# Fitting a minibinder to an archaeal methyltransferase domain

The surface in question is built mostly from β-strands, with exposed hydrophobic side chains bordered by charged loops. It belongs to a methyltransferase type 11 domain-containing protein from a Thermoplasmata archaeon. A 91-residue minibinder covers it by pairing its first strand with a target strand and laying its first helix and second strand against neighboring patches.

Target sequence: MKKKLTNVETICSDCKTGLPDNSIDMVLLYDIFHDLREPTKILEELHRALKSKGILSFSDNHLKEDEIVPQITKGGLFRLSQKGKRIYSFLKNK

Starting binder: SLRGILLIIADKDGRNLSISKELMYDLIDRVDDILEEYEEKEEEDEEEVYRRLMKDIIEAAQEIMERAAEENGLEDADAFQMYGFEFEEAN

Folding the sequences together gives this model.
């Protein structure tokens, strides 16, 4: 784990993971998307790094359901695969 | 302070190991239950709730990584790596 804490205010300027293309099996992205300055850049980076069968697991209490799916699937990077009680699972589009 | 979660699970060193879809959805189901339980216990110290939530999610992910290692014929989760990223909220 690269980082553990805490109370730091900063702006993500390049939104890069440093991980290789097509290397990630799962991303758990919860309750932070609504506050990102450049959410599209984060989605692009996650798309790059996820394996073709990898899963983006998403939740955000500050977004309504009719906001979540359009925002994650815009640009054609992801498609909705499964919806649970609070978590939306998305698959990477080619 | 409000904290989000970004957790990434990948094979270590690019060995191209796999996690089955069944295991990935098992983890998602477990975390869905954890998030629901967290909402039922709101009204506590936000930092303590966040710490407990992260601990529960990390433990569930570690169990899934151990099972994924076994599916690949390995004996421990050292074959997979968990990455956490720090993001700052602009208030």
């Amino acid at each position: 784990m690269k980082k553990k804490l805490t109370n730091v205010e900063t702006i993500c300027s390049d939104c890069k993971t440093g991980l290789p293309d097509n290397s990630i099996d799962m991303v758990l992205l919860y309750d932070i998307f609504h506050d990102l300055r450049e959410p599209t850049k984060i989605l692009e980076e996650l798309h790059r790094a996820l394996k073709s069968k990898g899963i983006l697991s998403f939740s955000d209490n500050h977004l309504k359901e009719d906001e979540i799916v359009p925002q994650i699937t815009k640009g054609g990077l992801f498609r909705l695969s499964q919806k649970g009680k609070r978590i939306y699972s998305f698959l990477k589009n080619k | 302070s409000l904290r989000g979660i970004l957790l990434i699970i990948a094979d270590k060193d690019g060995r191209n190991l796999s996690i089955s879809k069944e295991l990935m959805y098992d983890l998602i189901d477990r975390v869905d239950d954890i998030l629901e339980e967290y909402e039922e216990k709101e009204e506590e110290d936000e930092e303590e709730v966040y710490r407990r939530l992260m601990k529960d999610i990390i433990e569930a992910a570690q169990e899934i990584m151990e099972r994924a290692a076994e599916e690949n014929g390995l004996e421990d989760a050292d074959a997979f790596q968990m990455y956490g990223f720090e993001f700052e909220e602009a208030n």

All structures and binding effects here are predicted by computation, not measured in a laboratory. Each candidate is made from the best design so far, and its mutations are carried forward only if it ranks higher. Residues belong to the binder unless marked as the target's.

## 1. D32→E and E89→N

Problem: D32, on the first helix, hydrogen-bonds to the backbone of target K85, R86 and I87. Loop residue E89 sits near the like-charged target D35. What do D32→E and E89→N do?

Solution: The predicted effect is neutral. E32 keeps those hydrogen bonds, suggesting that the site accepts a longer acid. N89 removes the like-charge pairing, with no evident net benefit.

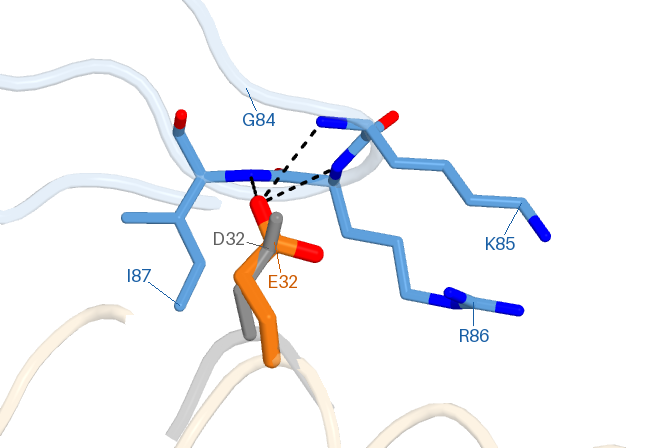
D32→E beside target G84 to I87, with the old side chain gray, the new one orange and target residues blue. Throughout, dashed lines are the polar contacts of just the one model drawn; a bond that most other predictions lack is treated as absent in the text.

## 2. L27→N and D32→A

Problem: In the first helix, L27 rests on target M26, while D32 bonds to the backbone of target K85 to I87. How do L27→N and D32→A fare?

Solution: This candidate ranks lower. N27 still meets target M26, but A32 keeps only a contact with target I87. Losing the hydrogen bonds and placing an amide against methionine could both contribute.

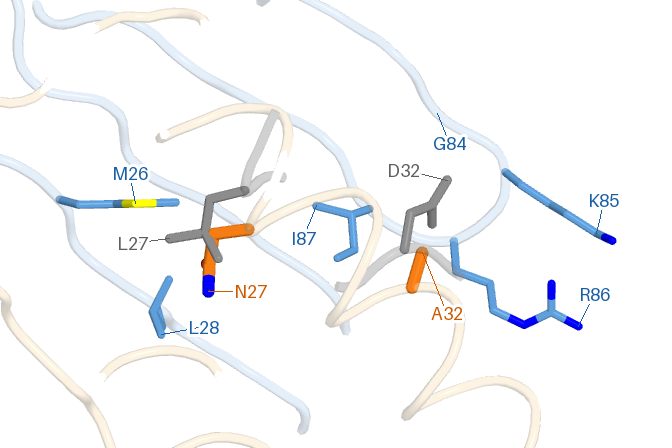
D32→A and L27→N with target M26, L28 and G84 to I87.

## 3. L6→R, M24→N and E88→L

Problem: First-strand L6 touches target L29, helical M24 lies against target M26 and I55, and second-strand E88 grazes target T10. What follows from L6→R, M24→N and E88→L?

Solution: The predicted effect is strongly negative. The binder can no longer be placed reliably, so its new contacts are unknown. Swapping two hydrophobic contact residues for charged or polar ones is a plausible cause.

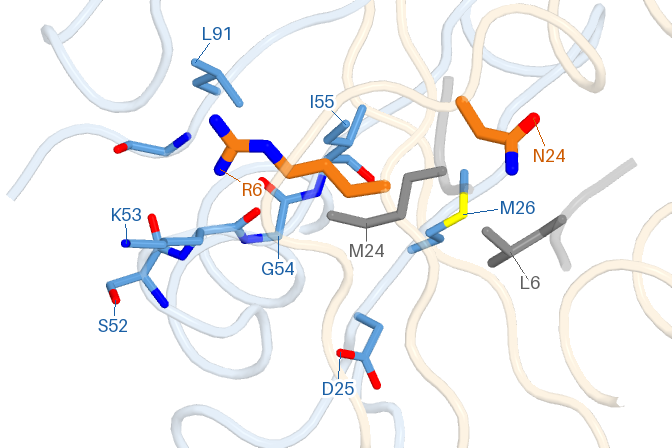
L6→R and M24→N laid onto the earlier design's pose, near target D25, M26 and I55.

## 4. N16→G, M82→Q and E88→P

Problem: Loop residue N16 and second-strand M82 have no lasting target contact, and E88 only brushes target T10. Do N16→G, M82→Q and E88→P matter?

Solution: The ranking hardly moves. Q82 skims target N7, G16 and P88 make no steady contact, and L35 gains one with target Y30. These mutated positions probably contribute little in this design.

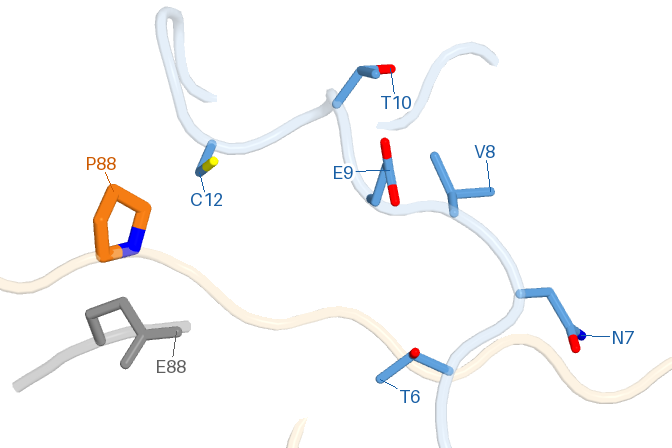
E88→P with target T6 to T10 and C12.

## 5. L7→F and I9→L

Problem: In the first strand, L7 pairs its backbone with target L28, and I9 with target D25 and M26. How does the strand respond to L7→F and I9→L?

Solution: The pair is computed to be neutral. Both positions fade to glancing contact, while I19 gains a backbone hydrogen bond to target D25 and M24 settles against it. Those gains may offset the looser strand.

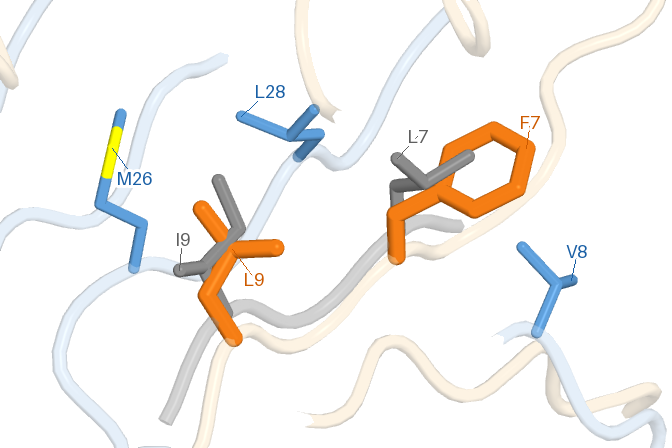
L7→F and I9→L with target V8, M26 and L28.

## 6. L2→N, E63→D and M82→V

Problem: L2 in a loop, E63 in the second helix and M82 in the second strand all lack steady target contacts. What comes of L2→N, E63→D and M82→V?

Solution: The candidate is superior by the score, and all three mutations are carried forward. Only V82 reaches the target, lightly, at its N7 and V8. Elsewhere, L35 meets target Y30, F85 meets target L19, and F87 trades target I32 and L36 for target C15. Valine's preference for strands might help, but no single mutation can take the credit.

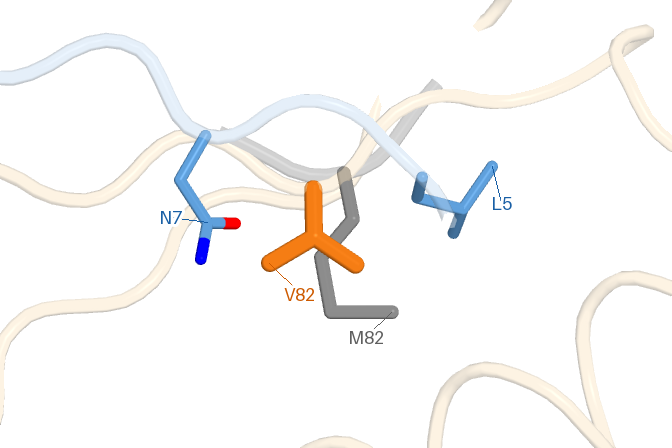
M82→V near target L5 and N7.

## 7. M24→V, I28→Q and E36→Q

Problem: Along the first helix, M24 and I28 cover target M26 and I55, I28 also touches target S57 and I87, and E36 forms a salt bridge with target K85. What happens with M24→V, I28→Q and E36→Q?

Solution: They are expected to hurt badly. V24 keeps its partners. Q28 hydrogen-bonds to target S57 and S89 but leaves target M26 and I55, Q36 loses the salt bridge, and D32 loses part of its hold on the target backbone. The new polar bonds apparently cannot repay these losses.

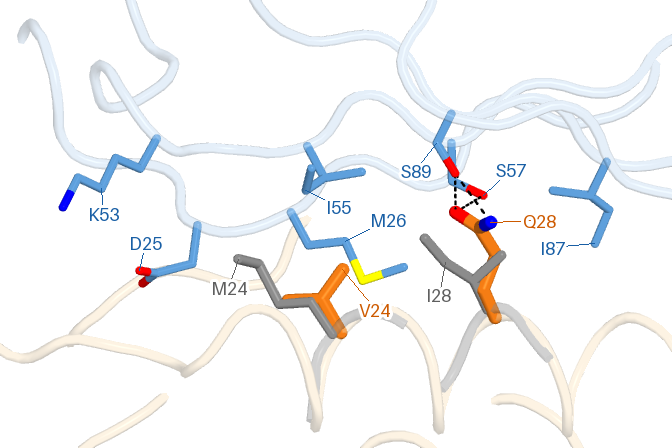
I28→Q and M24→V among target M26, I55, S57, I87 and S89.

## 8. I8→L and E66→Q

Problem: First-strand I8 nestles among target L19, I24 and V27, while second-helix E66 grazes target K2. Where do I8→L and E66→Q leave the design?

Solution: It ranks about the same. L8 keeps target I24 and V27 and exchanges target L19 for T17, and Q66 has no stable partner. A similarly sized hydrophobic residue seems sufficient at position 8.

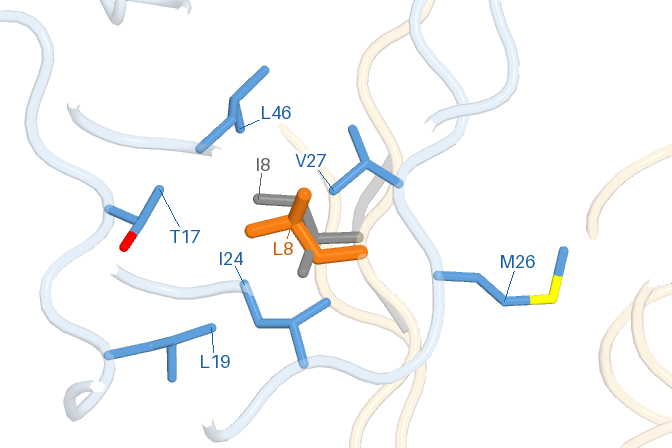
I8→L among target T17, L19, I24 and V27.

## 9. L35→N, E39→L and E66→I

Problem: On the first helix, L35 lies against target Y30 and I87, and E39 forms a salt bridge with target R86. E66 skims target K2. What is the effect of L35→N, E39→L and E66→I?

Solution: The set is computed to be unfavorable. N35 scarcely reaches its partners, L39 touches target N61 and R86 without pairing charges, and I66 has no steady contact. Lost hydrophobic packing and the missing salt bridge may share the blame.

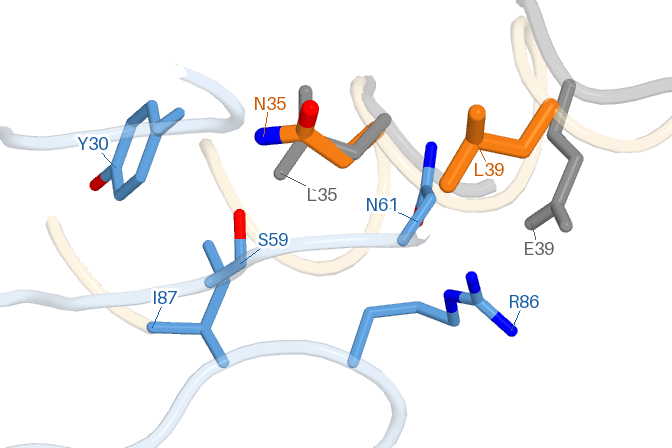
L35→N and E39→L with target Y30, N61, R86 and I87.

## 10. E86→T and A90→Q

Problem: Second-strand E86 lightly touches target T10 to C12, and loop residue A90 pairs its backbone with target D35. What do E86→T and A90→Q change?

Solution: By the score, very little. T86 rests on target T10 and pairs with the backbone of target I11, while Q90 gives up its backbone bond and leans on target R37. Gain and loss may cancel.

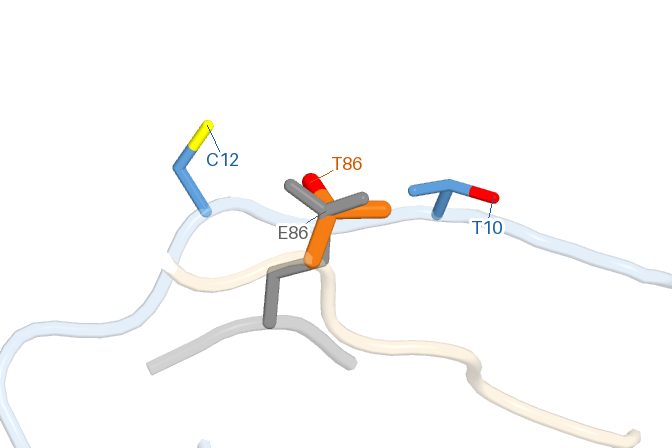
E86→T beside target T10 and C12.

## 11. I9→Q and Y25→R

Problem: I9 pairs with the target strand and rests on its M26. First-helix Y25 touches target I55 and Q82 and hydrogen-bonds to target S81. How do I9→Q and Y25→R perform?

Solution: The candidate ranks far lower. Q9 bonds to the backbone of target S23, and R25 to target Q82 and the target K83 backbone. The binder shifts: L6 now pairs with target L28, and I5 leaves target Y30. The original side chains may help keep the strands aligned.

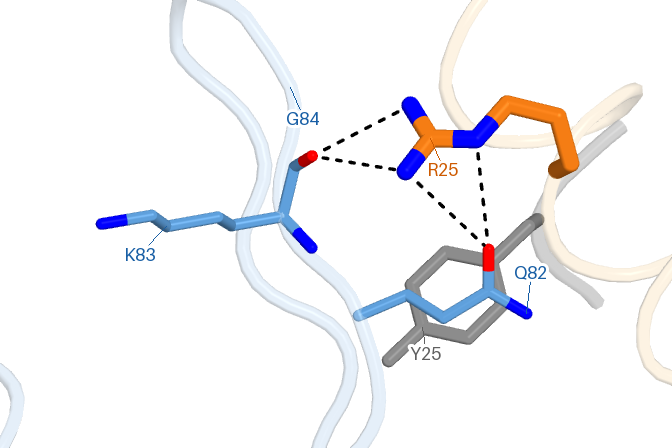
Y25→R near target Q82, K83 and G84, with the old binder laid onto the candidate's pose.

## 12. I9→L and F87→I

Problem: I9 pairs with target D25 and M26, and second-strand F87 sits against target C15 and I42. What results from I9→L and F87→I?

Solution: The predicted effect is positive, so both mutations join the best design so far. L9 preserves the strand pairing, and binder I87 contacts target L36 and I42. S18 and I19 gain hydrogen bonds to target K51 and D25, respectively, and like-charge approaches at D11 and E89 disappear. Better shape matching is plausible, though neither mutation is tested alone, and I9→L was neutral alongside L7→F.

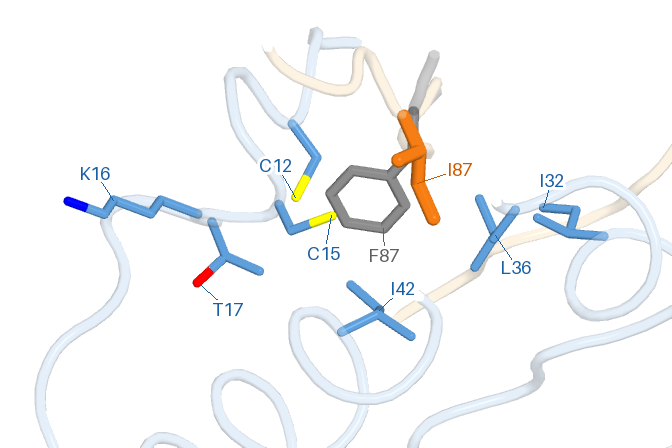
F87→I among target C15, I32, L36 and I42.

## 13. I8→A and I57→L

Problem: I8 contacts target L19, I24 and V27, while second-helix I57 just reaches target L28. What about I8→A with I57→L?

Solution: This pair is inferior by the score. A8 retains only target I24, although L57 now meets target Y30. Since leucine was tolerated at position 8, alanine may be too small, but position 57 could also contribute.

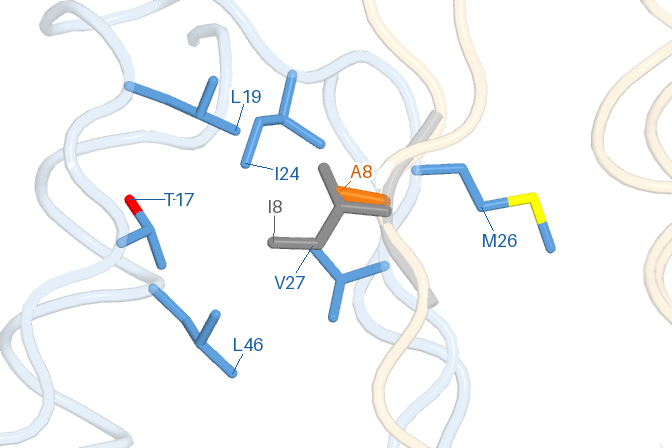
I8→A with target L19, I24 and V27.

## 14. A10→G, D32→E and D78→S

Problem: First-strand A10 touches target I24, D32 holds the backbone of target K85 to I87, and loop residue D78 brushes target T6. How do A10→G, D32→E and D78→S compare?

Solution: They are expected to hurt. E32 keeps its bonds, G10 only grazes the target, S78 has no lasting contact, and S18 loses its bond to target K51. Glycine may cost packing and loosen the strand, though its effect is not isolated.

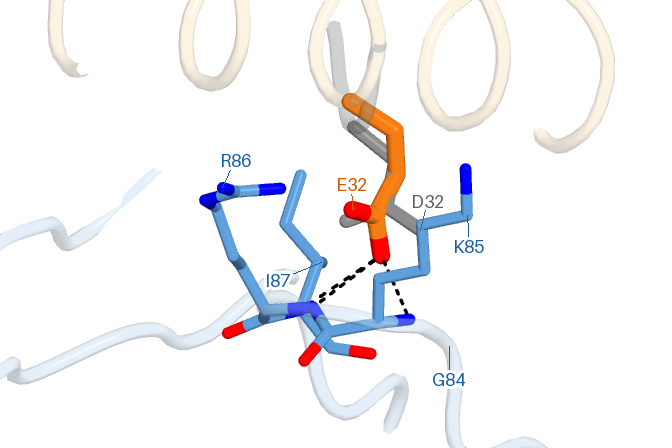
D32→E against target G84, K85, R86 and I87.

## 15. I19→A and D32→E

Problem: Loop residue I19 lies against target D25 and bonds to it through its own backbone. D32 holds the target's K85 to I87 loop. What do I19→A and D32→E bring?

Solution: They are computed to be highly unfavorable. Both positions keep their hydrogen bonds, but A19 loses its packing, and L35 loses target Y30. The earlier tolerance of D32→E casts some suspicion on the smaller residue 19, yet the contacts do not explain so large a drop.

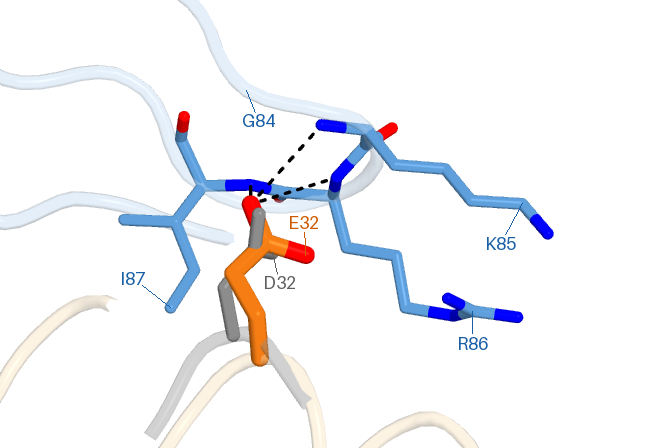
D32→E alongside the target loop from G84 to I87.

## 16. L6→M and E88→K

Problem: L6 rests on target L29. E88 now touches target I11 and pairs with the backbone of target C12 and D14. Do L6→M and E88→K shift the balance?

Solution: No real change is predicted. M6 keeps target L29, as suits another hydrophobic residue. K88 only skims target D14 and C15, suggesting that the backbone pairing here is dispensable.

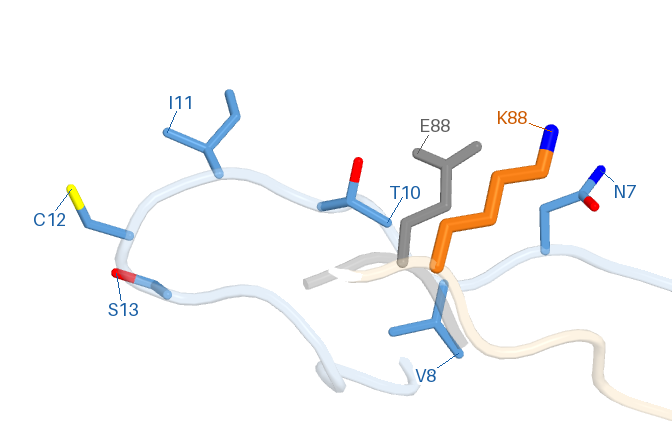
E88→K with target T10, I11, C12 and S13.

## 17. A10→Y, E36→Q and Q62→L

Problem: A10 touches target I24, E36 pairs its charge with target K85, and second-helix Q62 contacts target L5. How does the design take A10→Y, E36→Q and Q62→L?

Solution: It is markedly inferior by the score. Y10 contacts target I24 and L19, while I8 loses the latter. Q36 touches target R86 with no salt bridge, and L62 hardly reaches target L5. Tyrosine may crowd I8, and the lost charge pair may matter too.

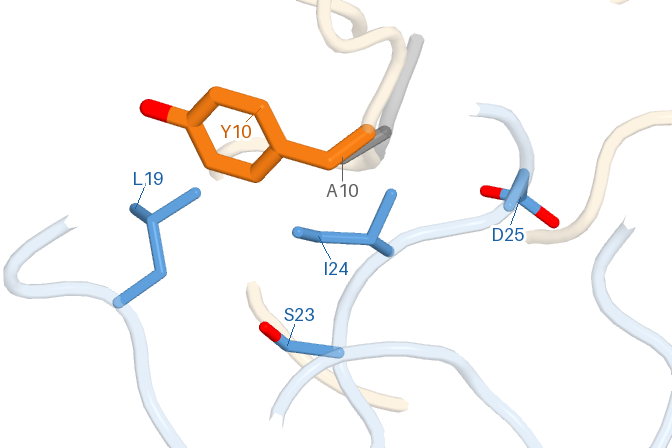
A10→Y beside target L19, S23, I24 and D25.

## 18. G84→Q and E89→N

Problem: Second-strand G84 pairs with the backbone of target V8 and T10. E89 engages target L36 to E38, including a salt bridge to target R37. What do G84→Q and E89→N do?

Solution: The ranking is essentially unchanged. Q84 pairs with target E9 and I11 instead, and N89 has no steady contact. This end of the binder seems able to adopt several comparable arrangements.

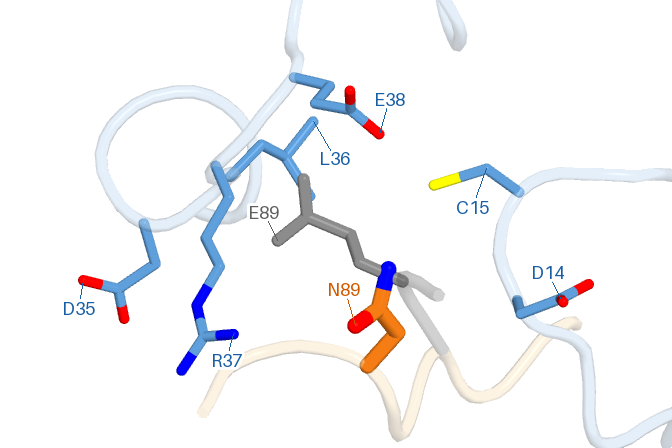
E89→N near target D35, L36, R37 and E38.

## What this target wants from a binder

The best design overall is candidate 12, carrying L2→N, I9→L, E63→D, M82→V and F87→I. It ranks far higher than the start, and its interface is predicted with confidence.

Final binder: SNRGILLILADKDGRNLSISKELMYDLIDRVDDILEEYEEKEEEDEEEVYRRLMKDIIEAAQDIMERAAEENGLEDADAFQVYGFEIEEAN

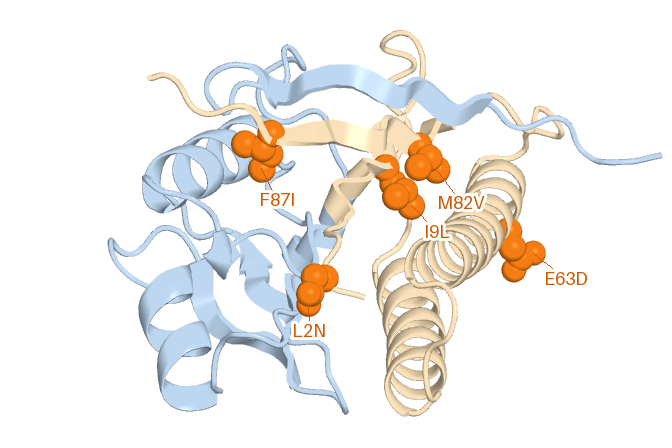
The whole final complex, with the target pale blue, the binder pale orange and side chains that differ from the start as orange spheres.

The predictions favor a hydrophobic first strand, with I5, L7 and L9 pairing along target D25 to Y30. They favor leucine or methionine at position 6, isoleucine or leucine at 8, alanine at 10, and isoleucine at loop position 19.

On the first helix, they favor hydrophobic or aromatic side chains at 24, 25, 27, 28, 31 and 35, covering target M26, Y30, I55 and I87. Acids suit the target's basic loop: aspartate at 32 for its backbone (glutamate makes the same bonds but shows no advantage), and glutamates at 36 and 39 for target K85 and R86.

The second strand and tail appear more forgiving, with V82 and I87 in the top-ranked binder. Because the mutations come in groups, lessons about single positions remain inferences. Still, the predictions favor avoiding polar replacements on the hydrophobic face, smaller residues at 8 and 19, glycine or a bulky ring at 10, and the loss of the helix's interface acids.